Redesigning a nanobody against a Bacteroidota 8-oxo-dGTP diphosphatase

The surface we are looking at belongs to an 8-oxo-dGTP diphosphatase from Bacteroidota: a stretch of β-strand and a helix lying beside it. Our binder, a nanobody, covers it mainly with CDR2 and nearby framework residues. The structures and binding effects you will meet are all computed, and none is measured.

Here is the target: MKHYKVVAAVIEHEGAVLCTQKGEHNYPYLSYKYEFPGGKVEHGERDEDALIREIDEELALCIRVNRKIAVVNHQYPDFMITLTAFHCNSTSREVTLVEHLHAVWLPKEKLKTLAWAAADQPILQYL

And here is the starting binder: QVQLQESGGGLVQPGGSLRLSCAASGTIFNLDLLGWYRQAPGKERELVASITREGTTVYAESVEGRFTISRDNVKNTLYLQMNSLKPEDTAMYYCRDLDSDSWGQGTQVTVSS

In silico complex, binder last:
Amino acid sequence: MKHYKVVAAVIEHEGAVLCTQKGEHNYPYLSYKYEFPGGKVEHGERDEDALIREIDEELALCIRVNRKIAVVNHQYPDFMITLTAFHCNSTSREVTLVEHLHAVWLPKEKLKTLAWAAADQPILQYL
Amino acid sequence: QVQLQESGGGLVQPGGSLRLSCAASGTIFNLDLLGWYRQAPGKERELVASITREGTTVYAESVEGRFTISRDNVKNTLYLQMNSLKPEDTAMYYCRDLDSDSWGQGTQVTVSS
């Protein structure tokens, strides 16, 4: 079974957290789920640099990566994922959706109202 | 109403290991999400690790790679294997059923330097 190792950004701006929604996906358990944006770390790339690059590519958003929060290990039906979550700040809430269907900025107490991807859900326990 | 009982705490030298256990009993629900929390003197209680019935784990950065959470769904028992212990791991450790917000009484872990 394939095992993906990814980084994710919990991006905060003035007390709100960025939540991004996936579009339709070949795996139904990922379709239209909310996630913390991020991606795979490229060979030789630092985790923080990977986050800055991925967030710029996916959202055209400039972030500062502050610290590692938590590590999630989850097995989906078709693959395993290890997701390392980082707390980040942005200077703006303006995003350009390159791949995501939707984005919303929510205060921490409202995060549980969204339908999160299963690997992202445990991160809420730290926020 | 679920009742939780921790065990396995104690005094250990830096670099040592301990295994904590938490037995769940009483009124039955599904125990979907169980976790270990810790509280050091003068600090807030913090989530160390949690695990779902299906085996999804999350670890705080401070313990990742050193601690392993696991559970036995037949015995309704939660475990925490603690390796490479540091003085900073000294705390009262609590078992929690996150769905019912039920807590155990705690077990003390002391890592003496």

We number sequentially along each chain, without an antibody numbering scheme. The binder's T57, Y59 and E61 make backbone hydrogen bonds with the target's strand at N73, V71 and I69, while its L47, V58 and A60 rest against Y126 on the target's helix. Each variant adds one mutation to the working design, our best so far.

1. We begin with L98→F in CDR3, where the leucine only grazes the target's Q125. Computationally, this variant binds far less favorably than the working design. The phenylalanine does pack against Q125, and the binder's V58 gains a backbone hydrogen bond to the target's Y126, but S50 and A60 lose their bonds to the helix. The larger ring may shift how the binder sits.

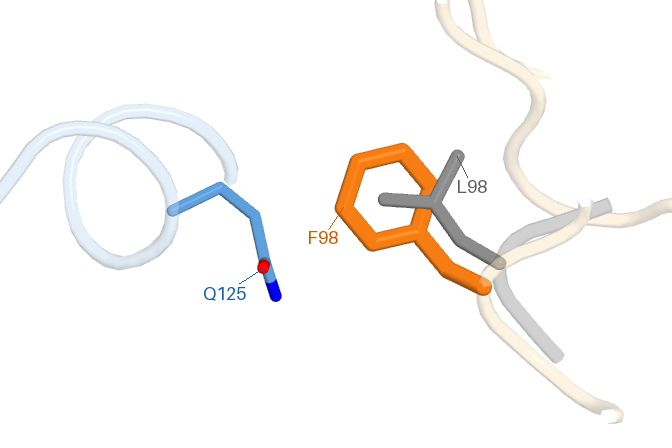
L98→F beside the target's Q125, with the old side chain gray, the new one orange and the target blue. Each close-up shows one of several predicted models, with close polar atoms joined by dashes; the text follows the consensus of the predictions, so the two can differ.

2. Next is S50→T in CDR2, replacing a serine that hydrogen-bonds to the target's Q125. The result is predicted to be a much looser binder than the working design. No reliable pose emerges. Threonine keeps the hydroxyl, so perhaps its extra methyl group is hard to accommodate.

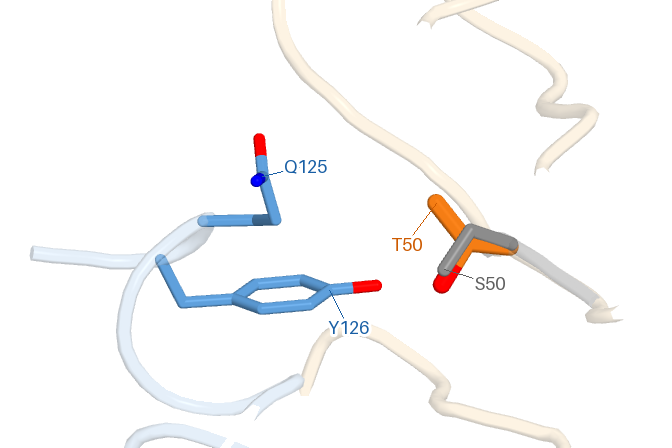
S50→T with the target's Q125 and Y126.

3. Now take T57→H in CDR2. This threonine holds the target's N73 twice, backbone to backbone and through a further hydrogen bond. In the prediction, the variant performs far worse than the working design. Its placement is uncertain, and we can only suggest that a rigid ring cannot reproduce that extra bond.

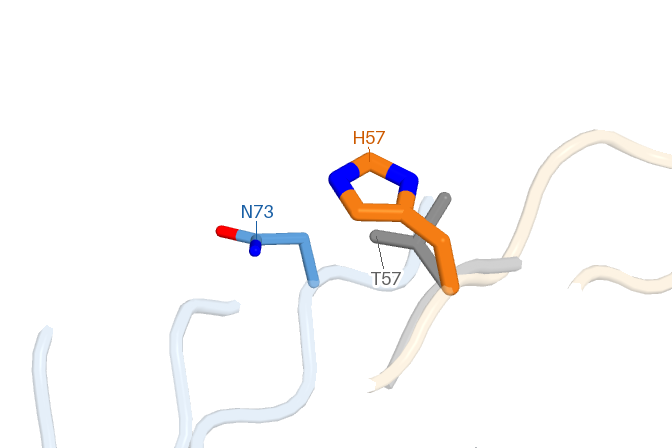
T57→H with the target's N73.

4. T57→S keeps the hydroxyl at this same contact with the target's N73 and removes a methyl group. From the modelling, it seems to bind much less strongly than the working design. The backbone pairing survives, but the additional hydrogen bond disappears. Apparently a polar group also has to be held in the proper place.

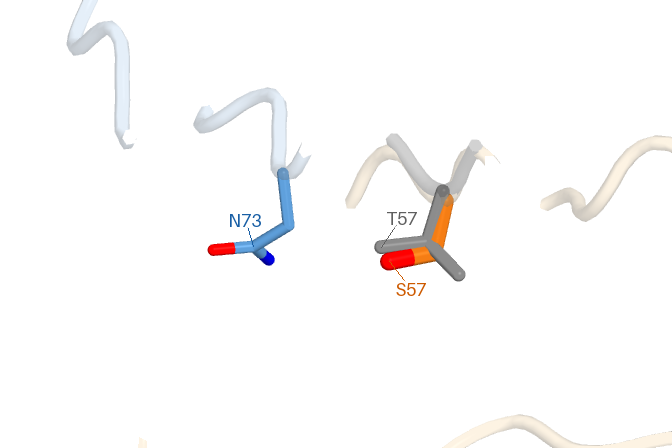
T57→S with the target's N73.

5. With G55→S, we add a side chain to a CDR2 glycine that just brushes the target's N73. Predicted binding deteriorates sharply versus the working design. The serine makes the same marginal contact, so contacts do not explain this. Glycine may allow a backbone bend that other residues resist.

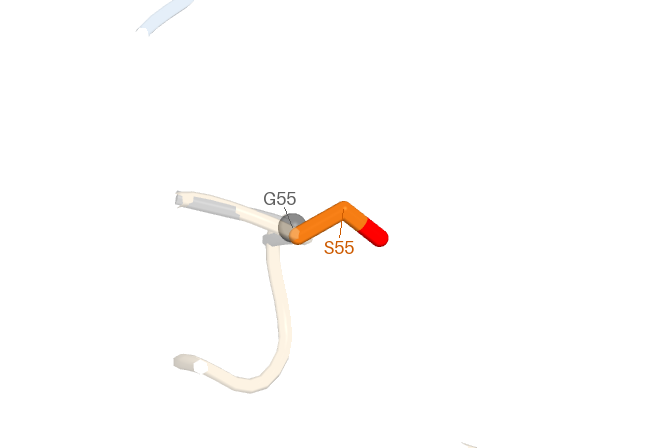
A close-up of G55→S, with no target residue near enough to draw.

6. Next door, T56→S trims a threonine that both packs against and hydrogen-bonds to the target's H74. We'd expect binding to be far weaker than the working design's. The complex has no dependable pose, although the hydroxyl remains. Threonine's methyl branch may supply packing or orient that hydroxyl.

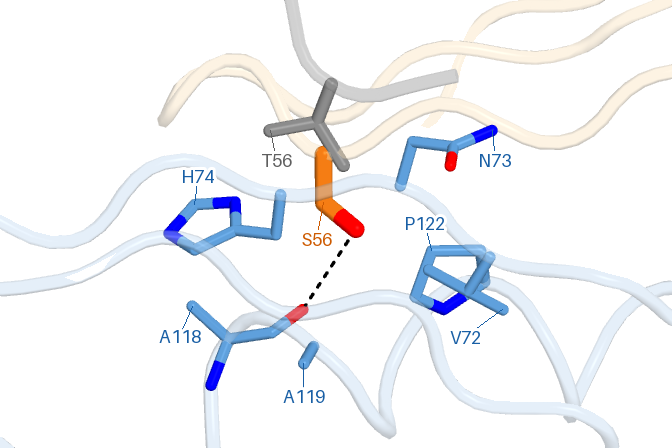
T56→S among the target's V72, N73, H74 and P122.

7. T57→I puts a hydrocarbon side chain where threonine makes its two bonds to the target's N73. Computationally, this compares very unfavorably with the working design. No pose can be trusted. Isoleucine is branched like threonine but cannot hydrogen-bond through its side chain, which plausibly matters opposite an amide.

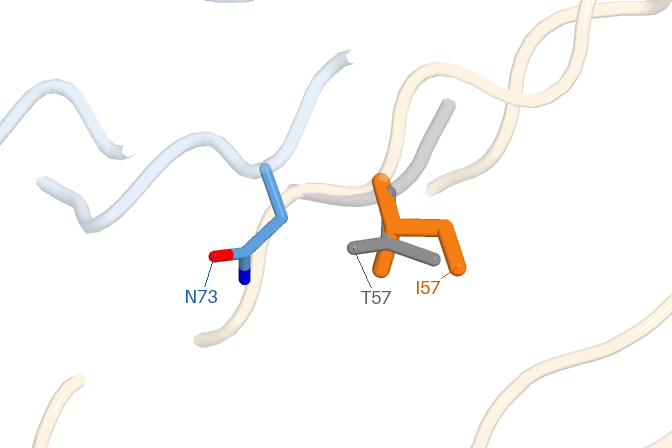
T57→I with the target's N73.

8. T56→H places a ring at the threonine's contact with the target's H74. The modelled result is a far looser binder than the working design. Its position on the target is unresolved. Histidine can hydrogen-bond, but probably not with the geometry of a short, branched threonine.

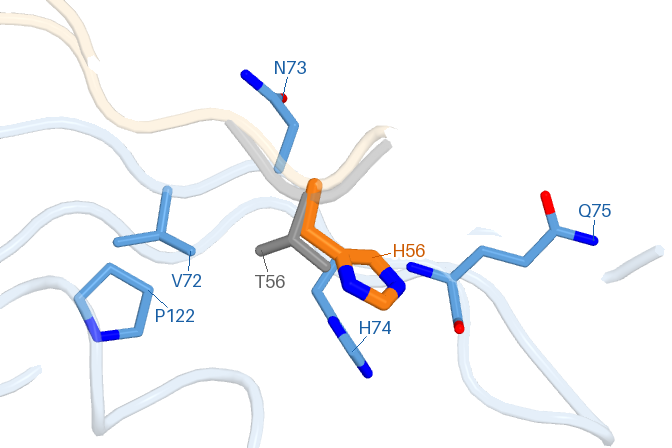
T56→H laid onto the earlier design's pose, near the target's N73, H74 and Q75.

9. G55→I brings a bulky side chain to the glycine that skims the target's N73. This variant is predicted to perform much worse than the working design. We get no convincing pose. Since serine also fares poorly here, the likelier explanation is the loop's need for glycine's flexibility.

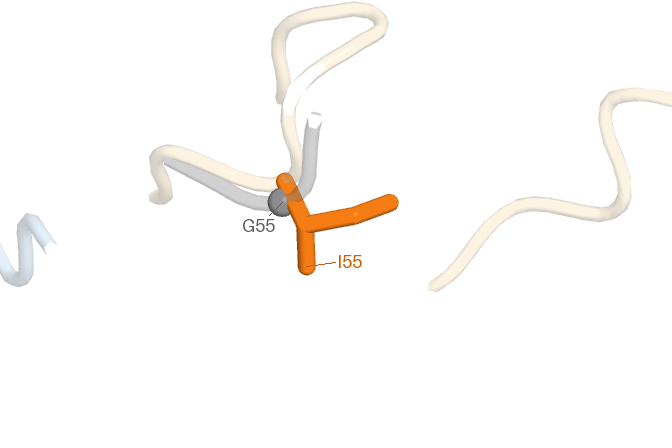
A close-up of G55→I, with no target residue within drawing range.

10. S50→R exchanges the small partner of the target's Q125 for a long, positively charged residue. In the calculations, it seems to bind far less strongly than the working design. The binder finds no well-defined placement. As with threonine, there may be too little room against the helix.

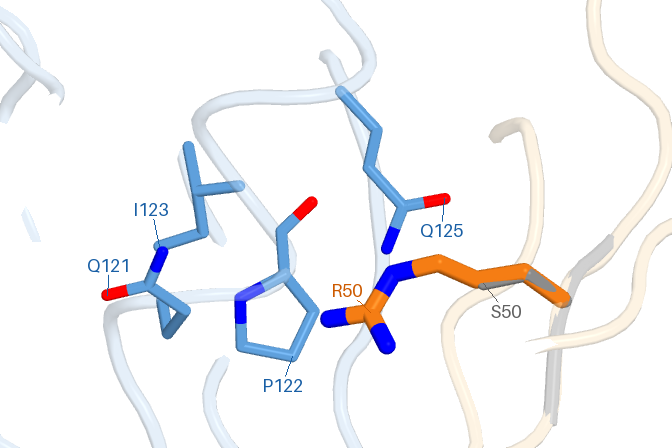
S50→R laid onto the earlier design's pose, near the target's Q121, P122, I123 and Q125.

11. Consider V58→D in CDR2. The valine nestles between strand and helix, against the target's V72, P122 and Y126. Predicted binding falls steeply relative to the working design. There is no reliable pose, and the likely cost is stripping water from a charged group to bury it among largely nonpolar neighbors.

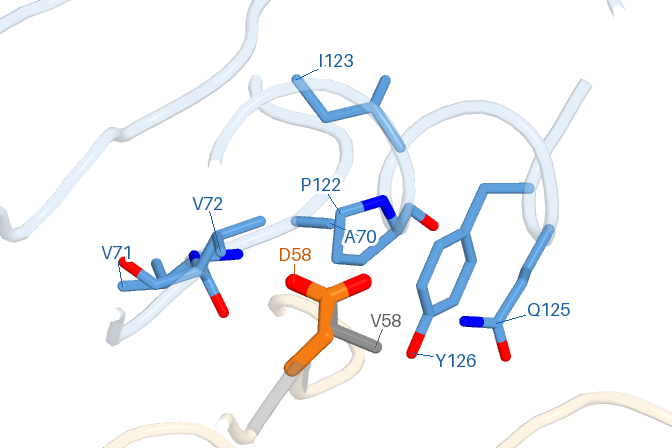
V58→D laid onto the earlier design's pose, among the target's V72, P122 and Y126.

12. T56→L removes the hydroxyl from the contact with the target's H74 and adds hydrocarbon bulk. We'd expect much weaker binding than with the working design. The pose is again uncertain. Leucine offers packing but no side-chain hydrogen bond, and this site appears to need both in a compact shape.

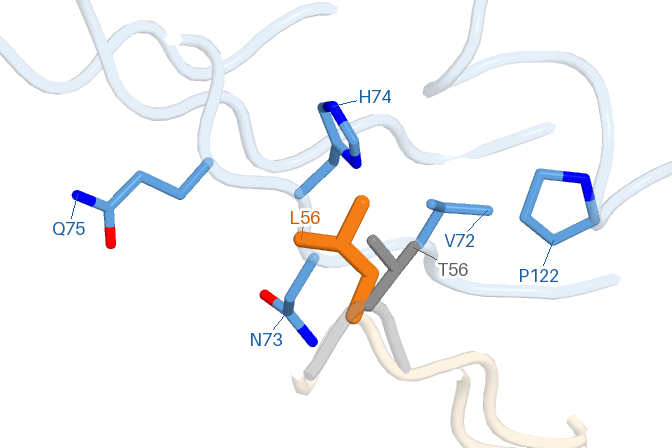
T56→L laid onto the earlier design's pose, near the target's V72, H74 and P122.

13. S50→A deletes the hydroxyl of the serine that bonds to the target's Q125. Computationally, the variant binds far less favorably than the working design. Alanine makes no consistent target contact, and the binder's E61 loses its backbone pairing with the target's I69. So small size is not enough, and the hydroxyl may help steady the wider interface.

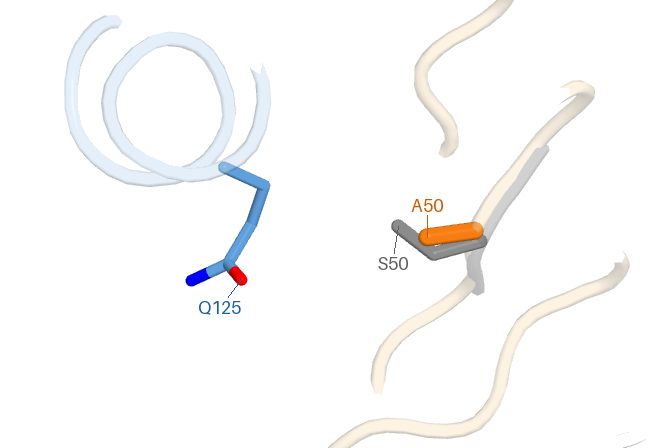
S50→A with the target's Q125.

14. S50→P replaces that same partner of the target's Q125 with a ring that constrains the backbone. The prediction is a much looser binder than the working design. No credible pose is found. Proline lacks both the hydroxyl and a backbone NH, and could distort the binder's own strand.

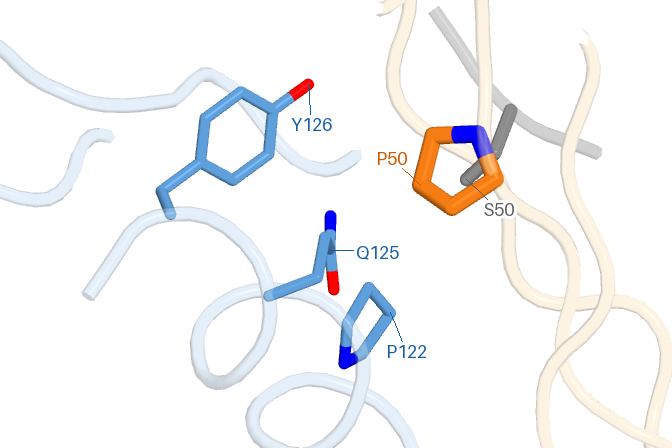
S50→P with the target's P122, Q125 and Y126.

15. T57→N offers an amide in place of the threonine doubly bonded to the target's N73. In the prediction, it performs far better than the working design, and we carry it forward. Both the backbone pairing and the extra hydrogen bond remain, so the contacts alone do not explain the gain. Asparagine may meet the target's amide with a geometry better than threonine's, and one that serine, histidine and isoleucine cannot offer.

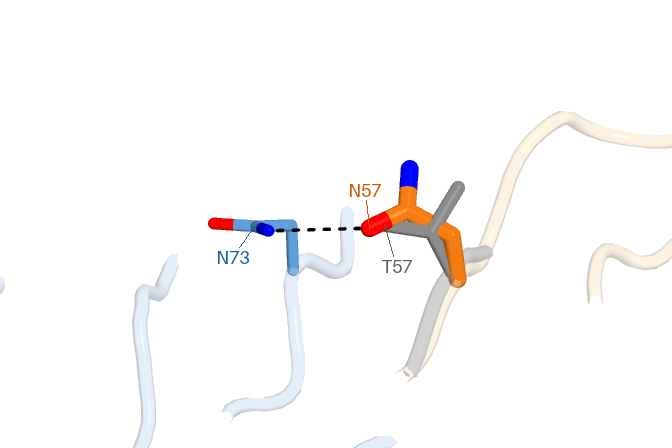
T57→N with the target's N73.

16. On that background, V58→A shrinks the valine lying against the target's V72, P122 and Y126. The modelled variant seems to bind more strongly than the working design, so we keep this mutation too. Alanine gives up P122, still packs on V72 and Y126, and adds a backbone hydrogen bond to Y126. The binder's S50 trades its bond to Q125 for backbone and side-chain bonds to Y126, and its L33 in CDR1 now packs on Q125, while V48 and A60 lose their backbone bonds to Y126. A smaller, uncharged side chain probably lets the helix settle differently against the binder.

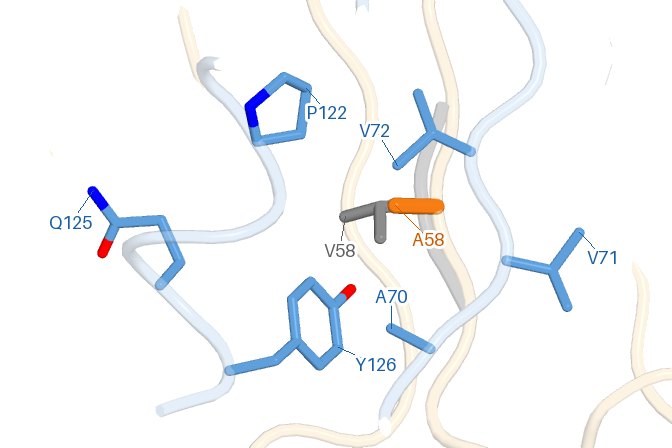
V58→A among the target's V72, P122, Q125 and Y126.

17. With N57 and A58 in place, T56→N changes the threonine that packs on and bonds to the target's H74. We'd expect weaker binding than with the working design, which we therefore retain. Asparagine still packs on H74, but its hydrogen bond goes to the backbone of the target's Q75 instead, and the binder's L33 loses contact with Q125. The redirected bond seems a poor substitute.

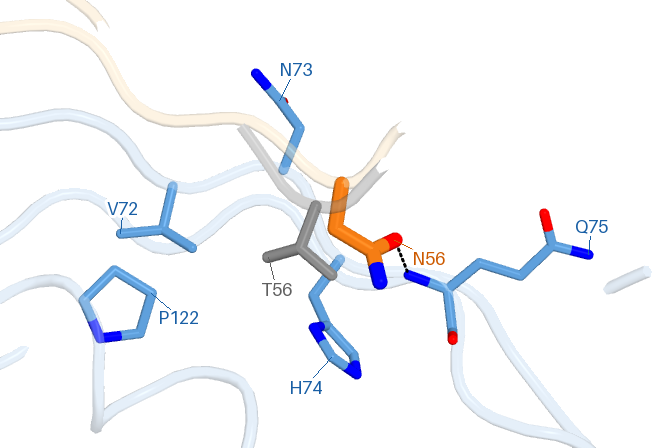
T56→N with the target's N73, H74 and Q75.

The best design overall therefore carries T57→N and V58→A. It has a confidently modelled interface and is predicted to bind far better than the starting nanobody.

Here is its sequence: QVQLQESGGGLVQPGGSLRLSCAASGTIFNLDLLGWYRQAPGKERELVASITREGTNAYAESVEGRFTISRDNVKNTLYLQMNSLKPEDTAMYYCRDLDSDSWGQGTQVTVSS

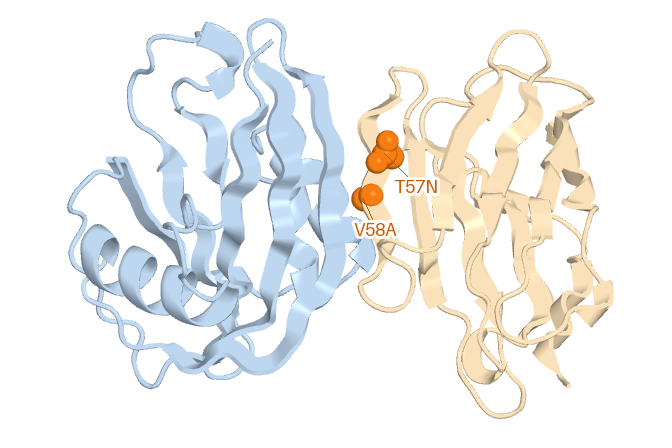
The whole final complex, with the target pale blue, the binder pale orange and the mutated side chains as orange spheres.

So what does this target want? Along its strand, the predictions favor backbone pairing from binder positions 57, 59 and 61 to N73, V71 and I69, with the binder's E61 and E64 resting on K68 and V71. They favor asparagine at 57, facing the target's N73, and threonine at 56, both packing on and bonding to H74. Glycine at 55 is preferred, presumably for the loop's shape.

At the target's helix, the predictions favor a small nonpolar residue at binder position 58, with alanine the best tried, and serine at 50 to hydrogen-bond with Y126. The binder's L33, L47, A60 and L98 complete the packing around Q125 and Y126. They argue against a negative charge at 58, phenylalanine at 98, extra bulk or a missing hydroxyl at 50, and serine, histidine or a large hydrocarbon side chain at 56 or 57.